The target was an MmcQ/YjbR family DNA-binding protein from the Terrabacteria group.

Target sequence: MTNTDDVERIALSFPETVHEDTGFRVRQKGFCWYYAEKVPGQKGRTLHDDVLAIRVANEDEKQALIAADPTKFFTDDHYRGFPAILVRLPALDTVELAELIEDAWRIQAPKTLVKAFDLARTLS

Starting minibinder sequence: QFPNMPDIYRWSAEEARNALRFLKELLEESDDPEDRARYVRYIIRVLRRLKEFAENGEDADALLQ

A model of the two together, with the target as the first chain:
Amino acid sequence: MTNTDDVERIALSFPETVHEDTGFRVRQKGFCWYYAEKVPGQKGRTLHDDVLAIRVANEDEKQALIAADPTKFFTDDHYRGFPAILVRLPALDTVELAELIEDAWRIQAPKTLVKAFDLARTLS
Amino acid sequence: QFPNMPDIYRWSAEEARNALRFLKELLEESDDPEDRARYVRYIIRVLRRLKEFAENGEDADALLQ
């Protein structure tokens, strides 16, 4: 239902966001990025552009999302204790993806940038 | 249909608390797994917003009113 074109369009709609490597950063902080799986017995990682890692506020949010909808949300050992959720893009609609990406950008962006963004939306 | 969640960043702490109460009621009343999952996701968003109010010190006393 959603794909890399949707991710790029939505993520780059937020101020001071750049696409670098396999992910999106605001002021040098990554807020979403494509999943690079560590496969046992392989050197390096396998990129999955149908799975997006998205920053969440904490581990509890991650676990609540997985419990609520394991067809959309999951994690692995690499992400244990790290506040990001793995999301299956084909299982999402664009409204849901946009909400998740905006929340991630707001977590990582400086508060002054978020306030400027909110003011600009109000004045438009 | 459920209220527009993109407005959560314009809500006051009281509006966020009211939304949390409403979402919890919807969750308790719903048997539809897709709706329940959506309500949980929105509860997470509202709880995050309420924590921001508390961290800024803006609503500690307002939450007690």
């Amino acid at each position: 239902m959603t794909n890399t074109d949707d991710v790029e369009r939505i993520a780059l709609s937020f101020p001071e966001t750049v696409h670098e490597d396999t992910g999106f950063r605001v002021r040098q902080k990554g807020f979403c990025w494509y999943y690079a799986e560590k496969v046992p017995g392989q050197k390096g990682r396998t990129l999955h552009d149908d799975v997006l890692a998205i920053r969440v506020a904490n581990e509890d949010e991650k676990q609540a999302l997985i419990a609520a909808d394991p067809t959309k949300f999951f994690t692995d050992d690499h992400y244990r204790g790290f506040p990001a959720i793995l999301v299956r893009l084909p299982a999402l609609d664009t409204v849901e993806l946009a909400e998740l990406i905006e929340d991630a950008w707001r977590i990582q962006a400086p508060k002054t940038l978020v306030k400027a963004f909110d003011l600009a939306r109000t004045l438009s | 249909q459920f209220p527009n969640m993109p407005d959560i960043y314009r809500w006051s702490a009281e509006e966020a608390r009211n939304a949390l109460r409403f979402l919890k009621e919807l969750l308790e009343e719903s048997d539809d797994p897709e709706d329940r999952a959506r309500y949980v996701r929105y509860i997470i968003r509202v709880l995050r917003r309420l924590k921001e109010f508390a961290e800024n010190g803006e609503d500690a006393d307002a939450l007690l009113q």

All structures and binding effects described here were computed, and it would take experiments to confirm them.

## Candidate 1: Tyr9 to Leu

Changing Tyr9 to Leu in the binder's first helix caused a large decrease in predicted affinity. The tyrosine had lain against the target's Glu102 and Arg106 and formed a hydrogen bond with its Asp103. Leucine offers neither a flat ring nor a hydroxyl to this charged surface, which may be why the complex could no longer be modelled reliably. The starting design remained the parent.

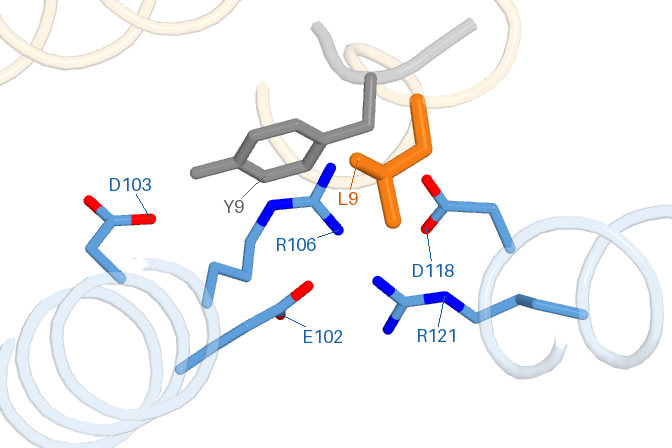
Tyr9 to Leu near Glu102, Asp103 and Arg106, with the old side chain in gray, the new one in orange and the target's residues in blue. In every panel, a dashed line is a polar contact in that particular model; the text goes by what most predictions agree on, which may be fewer bonds.

## Candidate 2: Arg41 to Asn

With Arg41 changed to Asn in the binder's third helix, the candidate was far inferior by the score. The arginine had rested on the target's Leu65 and Glu96 and formed salt bridges with Glu96 and Glu99. Asparagine is short and neutral, so it probably could not replace either the reach or the charge. No dependable binding mode emerged, and the parent was kept.

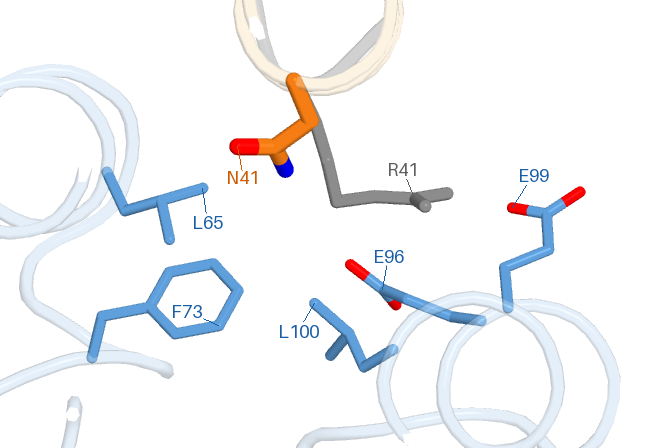
Arg41 to Asn, laid onto the parent's pose, with the target's Leu65, Glu96 and Glu99.

## Candidate 3: Glu34 to Thr

Predicted affinity increased when Glu34, early in the third helix, became Thr. Neither side chain made lasting contact with the target. Elsewhere, the binder's Tyr9 gained contact with the target's Arg121, and its Ile44 left the target's Ala64. The target's Arg106 acquired a salt bridge from binder Glu52, but also an unfavorable neighbor in binder Arg49. Removing a negative charge may have helped beside a largely acidic site, though the contacts gave no clear explanation. This candidate became the parent.

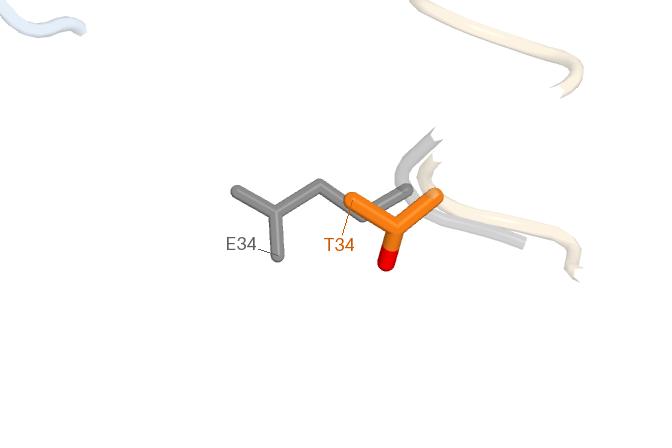
Glu34 to Thr, with no target residue near enough to be drawn.

## Candidate 4: Tyr42 to Ser

The substitution of Tyr42 to Ser, in the third helix, was inferior by the score and was dropped. In the parent, the tyrosine only grazed the target's Glu99, and serine had no persistent contact at all. So small a loss hardly accounted for the result. The ring may also have supported the binder's own structure.

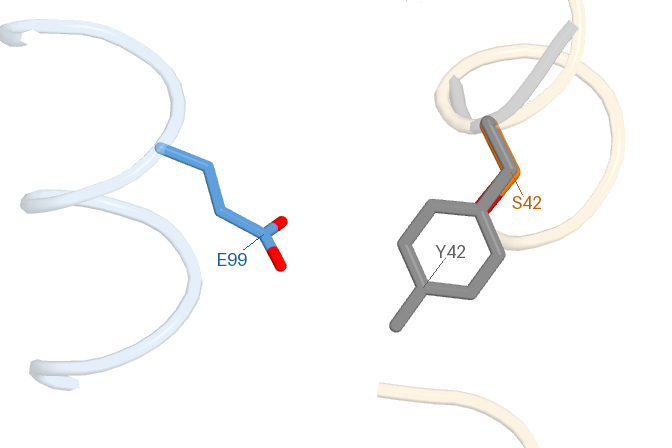
Tyr42 to Ser beside the target's Glu99.

## Candidate 5: Arg38 to Lys

Exchanging Arg38 for Lys in the same helix left predicted affinity essentially unchanged, so the parent stayed. Both side chains are long and positive, and neither engaged the target steadily. Binder Tyr9 lost its contact with the target's Arg121, while binder Arg49 and Glu52 both parted from the target's Arg106. That these changes passed without effect suggested that, taken together, they counted for little.

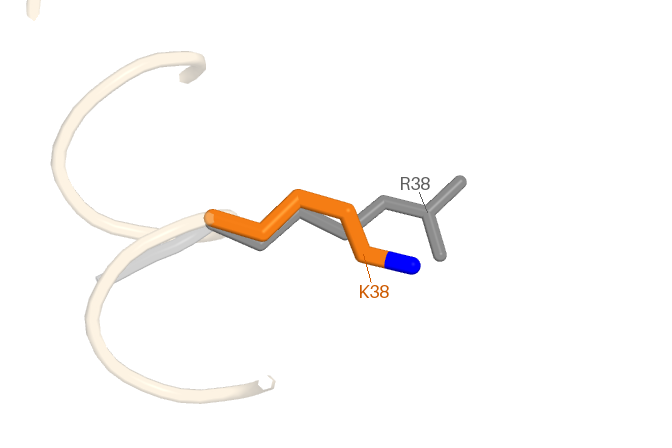
Arg38 to Lys, with no target residue close enough to show.

## Candidate 6: Ala37 to Ser

Ala37 to Ser, also in the third helix, decreased predicted affinity. The alanine had sat against the target's Ala68 and Asp69. Serine still touched Ala68 and added a hydrogen bond to its backbone, but lost Asp69, and the same peripheral contacts disappeared as in the previous candidate. A hydroxyl has to shed water to enter a close interface, and the new bond may not have repaid that cost. The parent was retained.

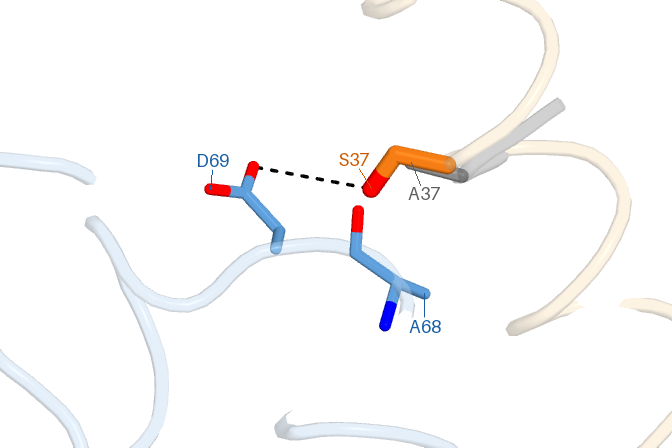
Ala37 to Ser next to the target's Ala68 and Asp69.

## Candidate 7: Glu52 to Tyr

Replacing Glu52 with Tyr, late in the third helix, gave a candidate that was superior by the score. The glutamate had formed a salt bridge with the target's Arg106 but also lay near the like charge of its Asp118. Tyrosine made no stable contact. Meanwhile, Leu64 in the binder's tail settled onto the target's Asp118 and Leu119, binder Tyr9 left the target's Arg121, and binder Arg49 moved away from Arg106. Relief of repulsion and the new packing plausibly outweighed the lost bridge. This became the new parent.

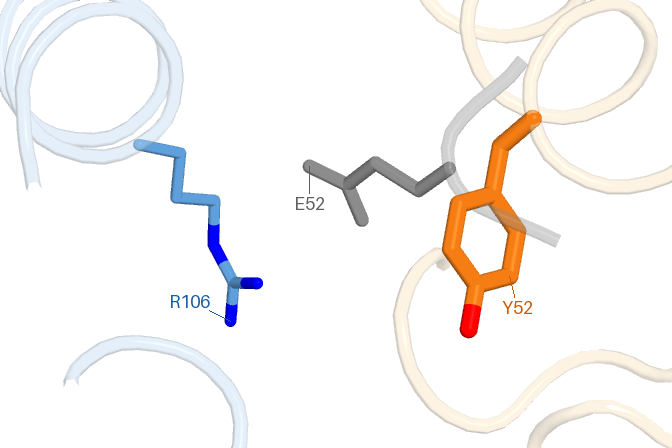
Glu52 to Tyr near the target's Arg106.

## Candidate 8: Ile8 to Leu, Ala37 to Ser, Leu47 to Lys, Leu64 to Lys

Together, Ile8 to Leu, Ala37 to Ser, Leu47 to Lys and Leu64 to Lys decreased predicted affinity, and none was carried forward. Binder positions 8 and 47, in the first and third helices, had no steady target contact before or after. Ser37 kept alanine's contacts with the target's Ala68 and Asp69, while Lys64 gave up the tail's packing on Asp118 and Leu119. The serine had already been unfavorable alone, but its share of this loss could not be separated from the others.

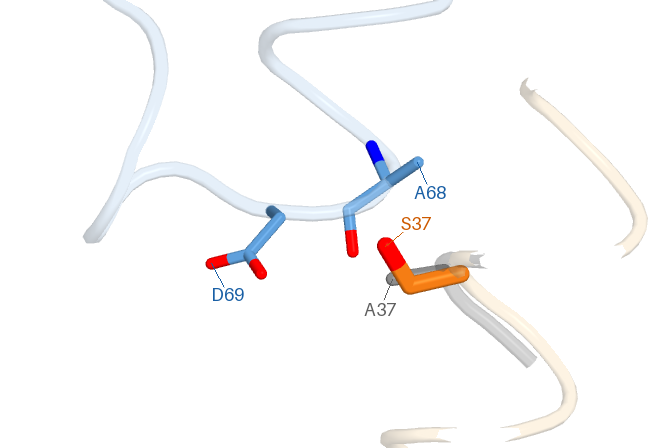
Ala37 to Ser, one of this candidate's substitutions, with the target's Ala68 and Asp69.

## Candidate 9: Tyr42 to Arg

Tyr42 to Arg proved inferior by the score, leaving the parent in place. Arginine turned a glancing contact with the target's Glu99 into a salt bridge, so the contacts alone did not explain the decline. Exposed salt bridges often contribute little. Since serine had also fallen short here, the aromatic ring perhaps mattered more than an added charge.

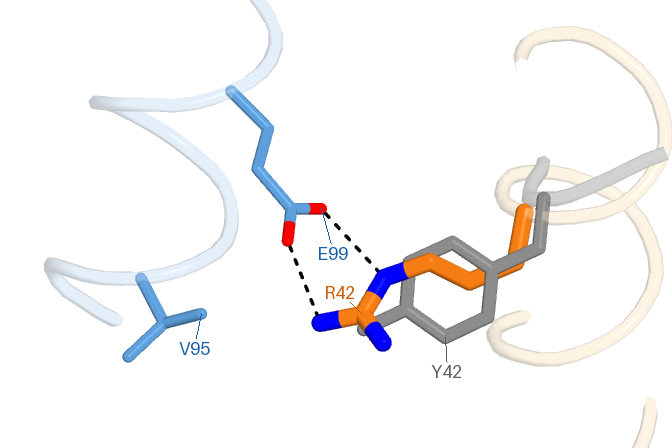
Tyr42 to Arg with the target's Val95 and Glu99.

## Candidate 10: Arg41 to Gln

Predicted affinity decreased sharply with Arg41 to Gln, and the substitution was discarded. Arginine had covered the target's Leu65 and Glu96 and paired with Glu99, whereas glutamine lay against Phe73 instead. The binder's Arg38 stepped in, forming salt bridges with the target's Glu96 and Glu99, without rescuing the score. Taken with the asparagine result, this suggested that a long, positive side chain was needed at position 41 itself.

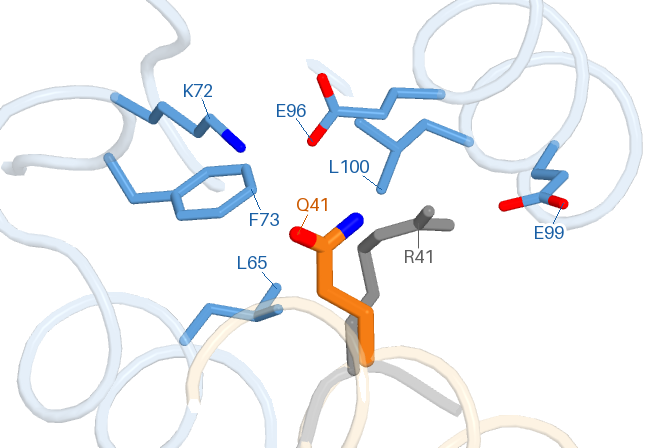
Arg41 to Gln among the target's Leu65, Phe73, Glu96 and Glu99.

## Candidate 11: Tyr9 to Asn

The candidate carrying Tyr9 to Asn was much inferior by the score and did not replace the parent. Tyrosine had still been resting on the target's Glu102 and Arg106 and bonding to Asp103, but with asparagine the binder could not be placed with confidence. A small polar group had now fared as poorly as an aliphatic one, implying that the site favored tyrosine's combination of a broad ring and a far-reaching hydroxyl.

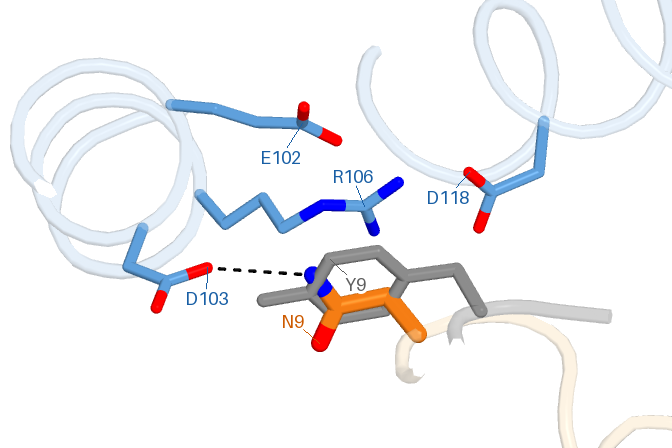
Tyr9 to Asn facing the target's Glu102, Asp103 and Arg106.

## Candidate 12: Ala37 to Asn

A large decrease in predicted affinity followed the change of Ala37 to Asn, so the parent stood. Asparagine touched the target's Ala68 and Asp69 just as alanine had, and the contacts themselves revealed no cause. Serine had been unfavorable and the bulkier asparagine was more so, consistent with a snug position that preferred a small, nonpolar side chain.

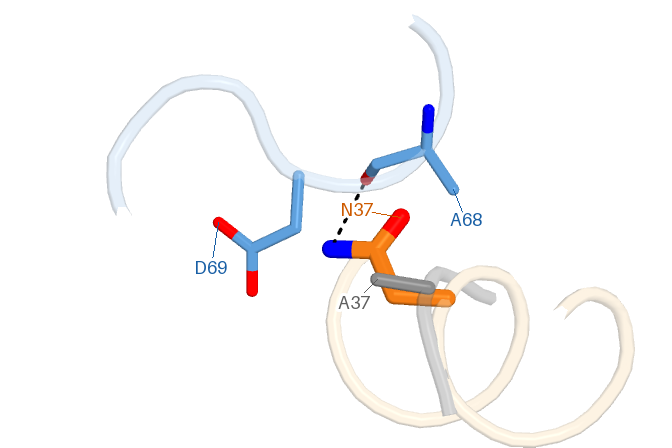
Ala37 to Asn against the target's Ala68 and Asp69.

## Candidate 13: Tyr9 to Trp, Arg10 to Lys, Arg48 to Trp, Leu64 to Phe

Combining Tyr9 to Trp, Arg10 to Lys, Arg48 to Trp and Leu64 to Phe was far inferior by the score. Each replaced a binder residue that touched the target. Tyr9 had engaged Glu102, Asp103 and Arg106, and Arg10 had formed a hydrogen bond with the backbone of Arg121. Arg48, in the third helix, had made salt bridges with Glu61 and Asp103, while Leu64 had lain on Asp118 and Leu119. Lost charge pairing and added bulk were both plausible causes, but no reliable complex was obtained and no single substitution could be blamed. The parent was unchanged.

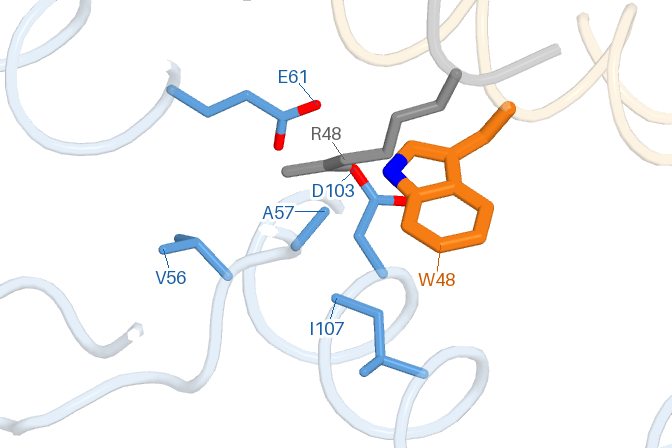
Arg48 to Trp, one substitution of the set, with the target's Ala57, Glu61, Asp103 and Ile107.

## Candidate 14: Arg45 to Tyr

When Arg45 in the third helix became Tyr, predicted affinity decreased steeply. The arginine had formed salt bridges with the target's Glu99 and Asp103, while tyrosine merely leaned on Asp103. Binder Met5 and Arg48 gained packing on the target's Asp103 and Ala57, respectively, but other packing by binder Arg41, Arg48 and Leu64 was lost. A neutral ring was apparently a poor substitute for a positive charge between these carboxylates, and the parent was kept.

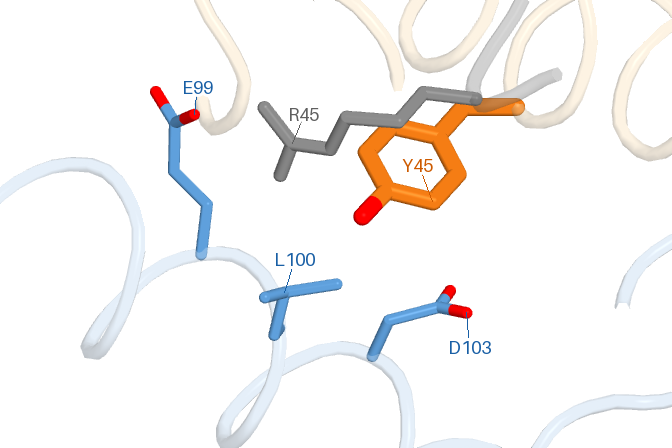
Arg45 to Tyr beside the target's Glu99, Leu100 and Asp103.

## Candidate 15: Met5 to Tyr, Phe22 to Glu, Asp31 to Thr, Ile44 to Ala

The combination of Met5 to Tyr, Phe22 to Glu, Asp31 to Thr and Ile44 to Ala was superior by the score and became the parent. The binder shifted on the target. In its N-terminal loop, Met5 had only brushed the target's Glu99, but Tyr5 lay on Glu102 and Arg106 and formed a hydrogen bond with Asp103. It thereby took over the role of Tyr9, which now made a hydrogen bond to Arg106.

In the third helix, Ala44 kept isoleucine's contact with the target's Glu61 but not with Leu65. Binder positions 22 and 31, in the second helix and the following loop, remained without steady contacts. Binder Pro6 and Pro33 reached the target's Asp118 and Asp69, respectively, and binder Ala37 left its Ala68. The new tyrosine and the smaller residue at 44 may have allowed a better fit, but neither was tested alone.

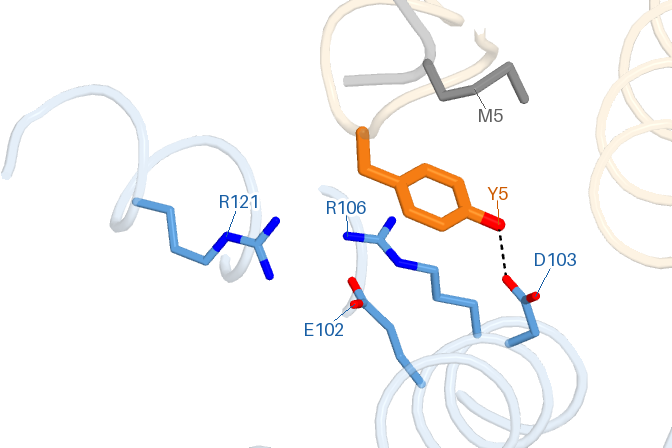
Met5 to Tyr, with the old binder laid onto the new pose, near the target's Glu102, Asp103 and Arg106.

## Candidate 16: Thr34 to Trp, Arg41 to Asn, Arg45 to Asp, Leu64 to Asp

Thr34 to Trp, Arg41 to Asn, Arg45 to Asp and Leu64 to Asp together produced a large decrease in predicted affinity. In the shifted parent, Thr34 had formed a hydrogen bond with the target's Lys72, and Leu64 had just skimmed its Lys115. Arg41 had paired with the target's Glu99 and rested on Leu100, and Arg45 had paired with Asp103. Removing both arginines and placing an aspartate opposite acidic residues probably undid the charge complementarity, although individual effects were not isolated. The model found no convincing placement, and the set was dropped.

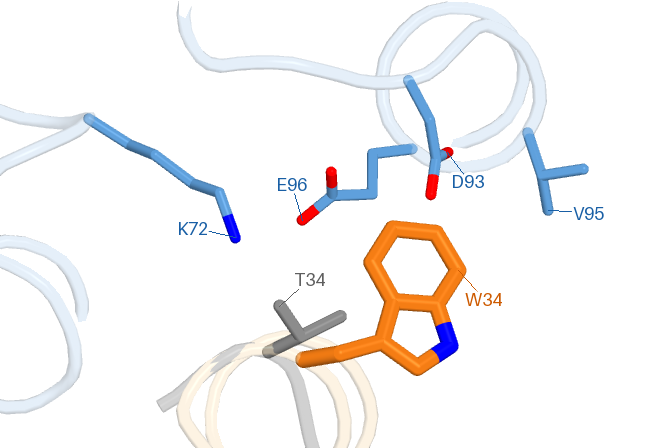
Thr34 to Trp, laid onto the parent's pose, with the target's Lys72, Asp93, Val95 and Glu96.

## The best design and what the target favored

Candidate 15 was the best overall, far superior to the start by the score and with a confidently modelled interface. It carried Met5 to Tyr, Phe22 to Glu, Asp31 to Thr, Glu34 to Thr, Ile44 to Ala and Glu52 to Tyr.

Final minibinder sequence: QFPNYPDIYRWSAEEARNALRELKELLEESTDPTDRARYVRYIARVLRRLKYFAENGEDADALLQ

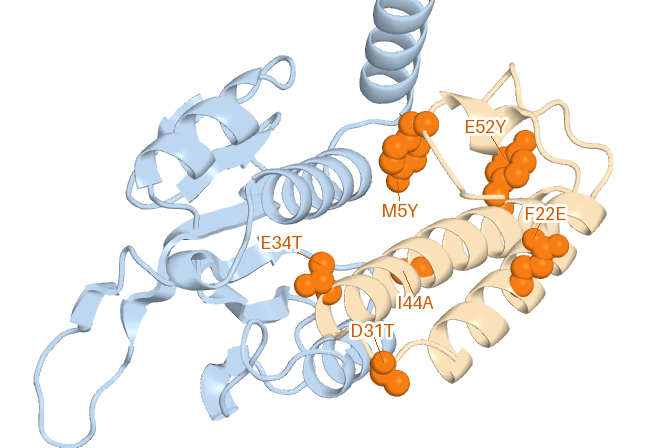
The whole final complex, with the target in pale blue, the binder in pale orange and the side chains that differ from the start as orange spheres.

The predictions favored a binder helix presenting long, positive side chains to the target's acidic surface, above all Arg41 to Glu99 and Arg45 to Asp103. Binder Arg48 ended up against the target's Ala57 and Ile107, though it was never varied alone. They also favored a tyrosine lying across the target's Glu102 and Arg106 with its hydroxyl available to Asp103, a role filled first by Tyr9 and finally by Tyr5.

Where the helix ran close to the target, compact side chains suited the models. The final design had Ala37 against the target's Phe73, Val40 against Ala64 and Leu65, and Ala44 against Glu61. At the edges, the predictions preferred tyrosine at binder position 42, and neutral residues over glutamate at 34 and 52.

They argued against neutral replacements for Arg41 or Arg45, small or aliphatic replacements for Tyr9, and polar side chains at binder position 37. They also cautioned against choosing a substitution merely because it added a hydrogen bond or salt bridge, since Ser37 and Arg42 each did so while predicted affinity decreased.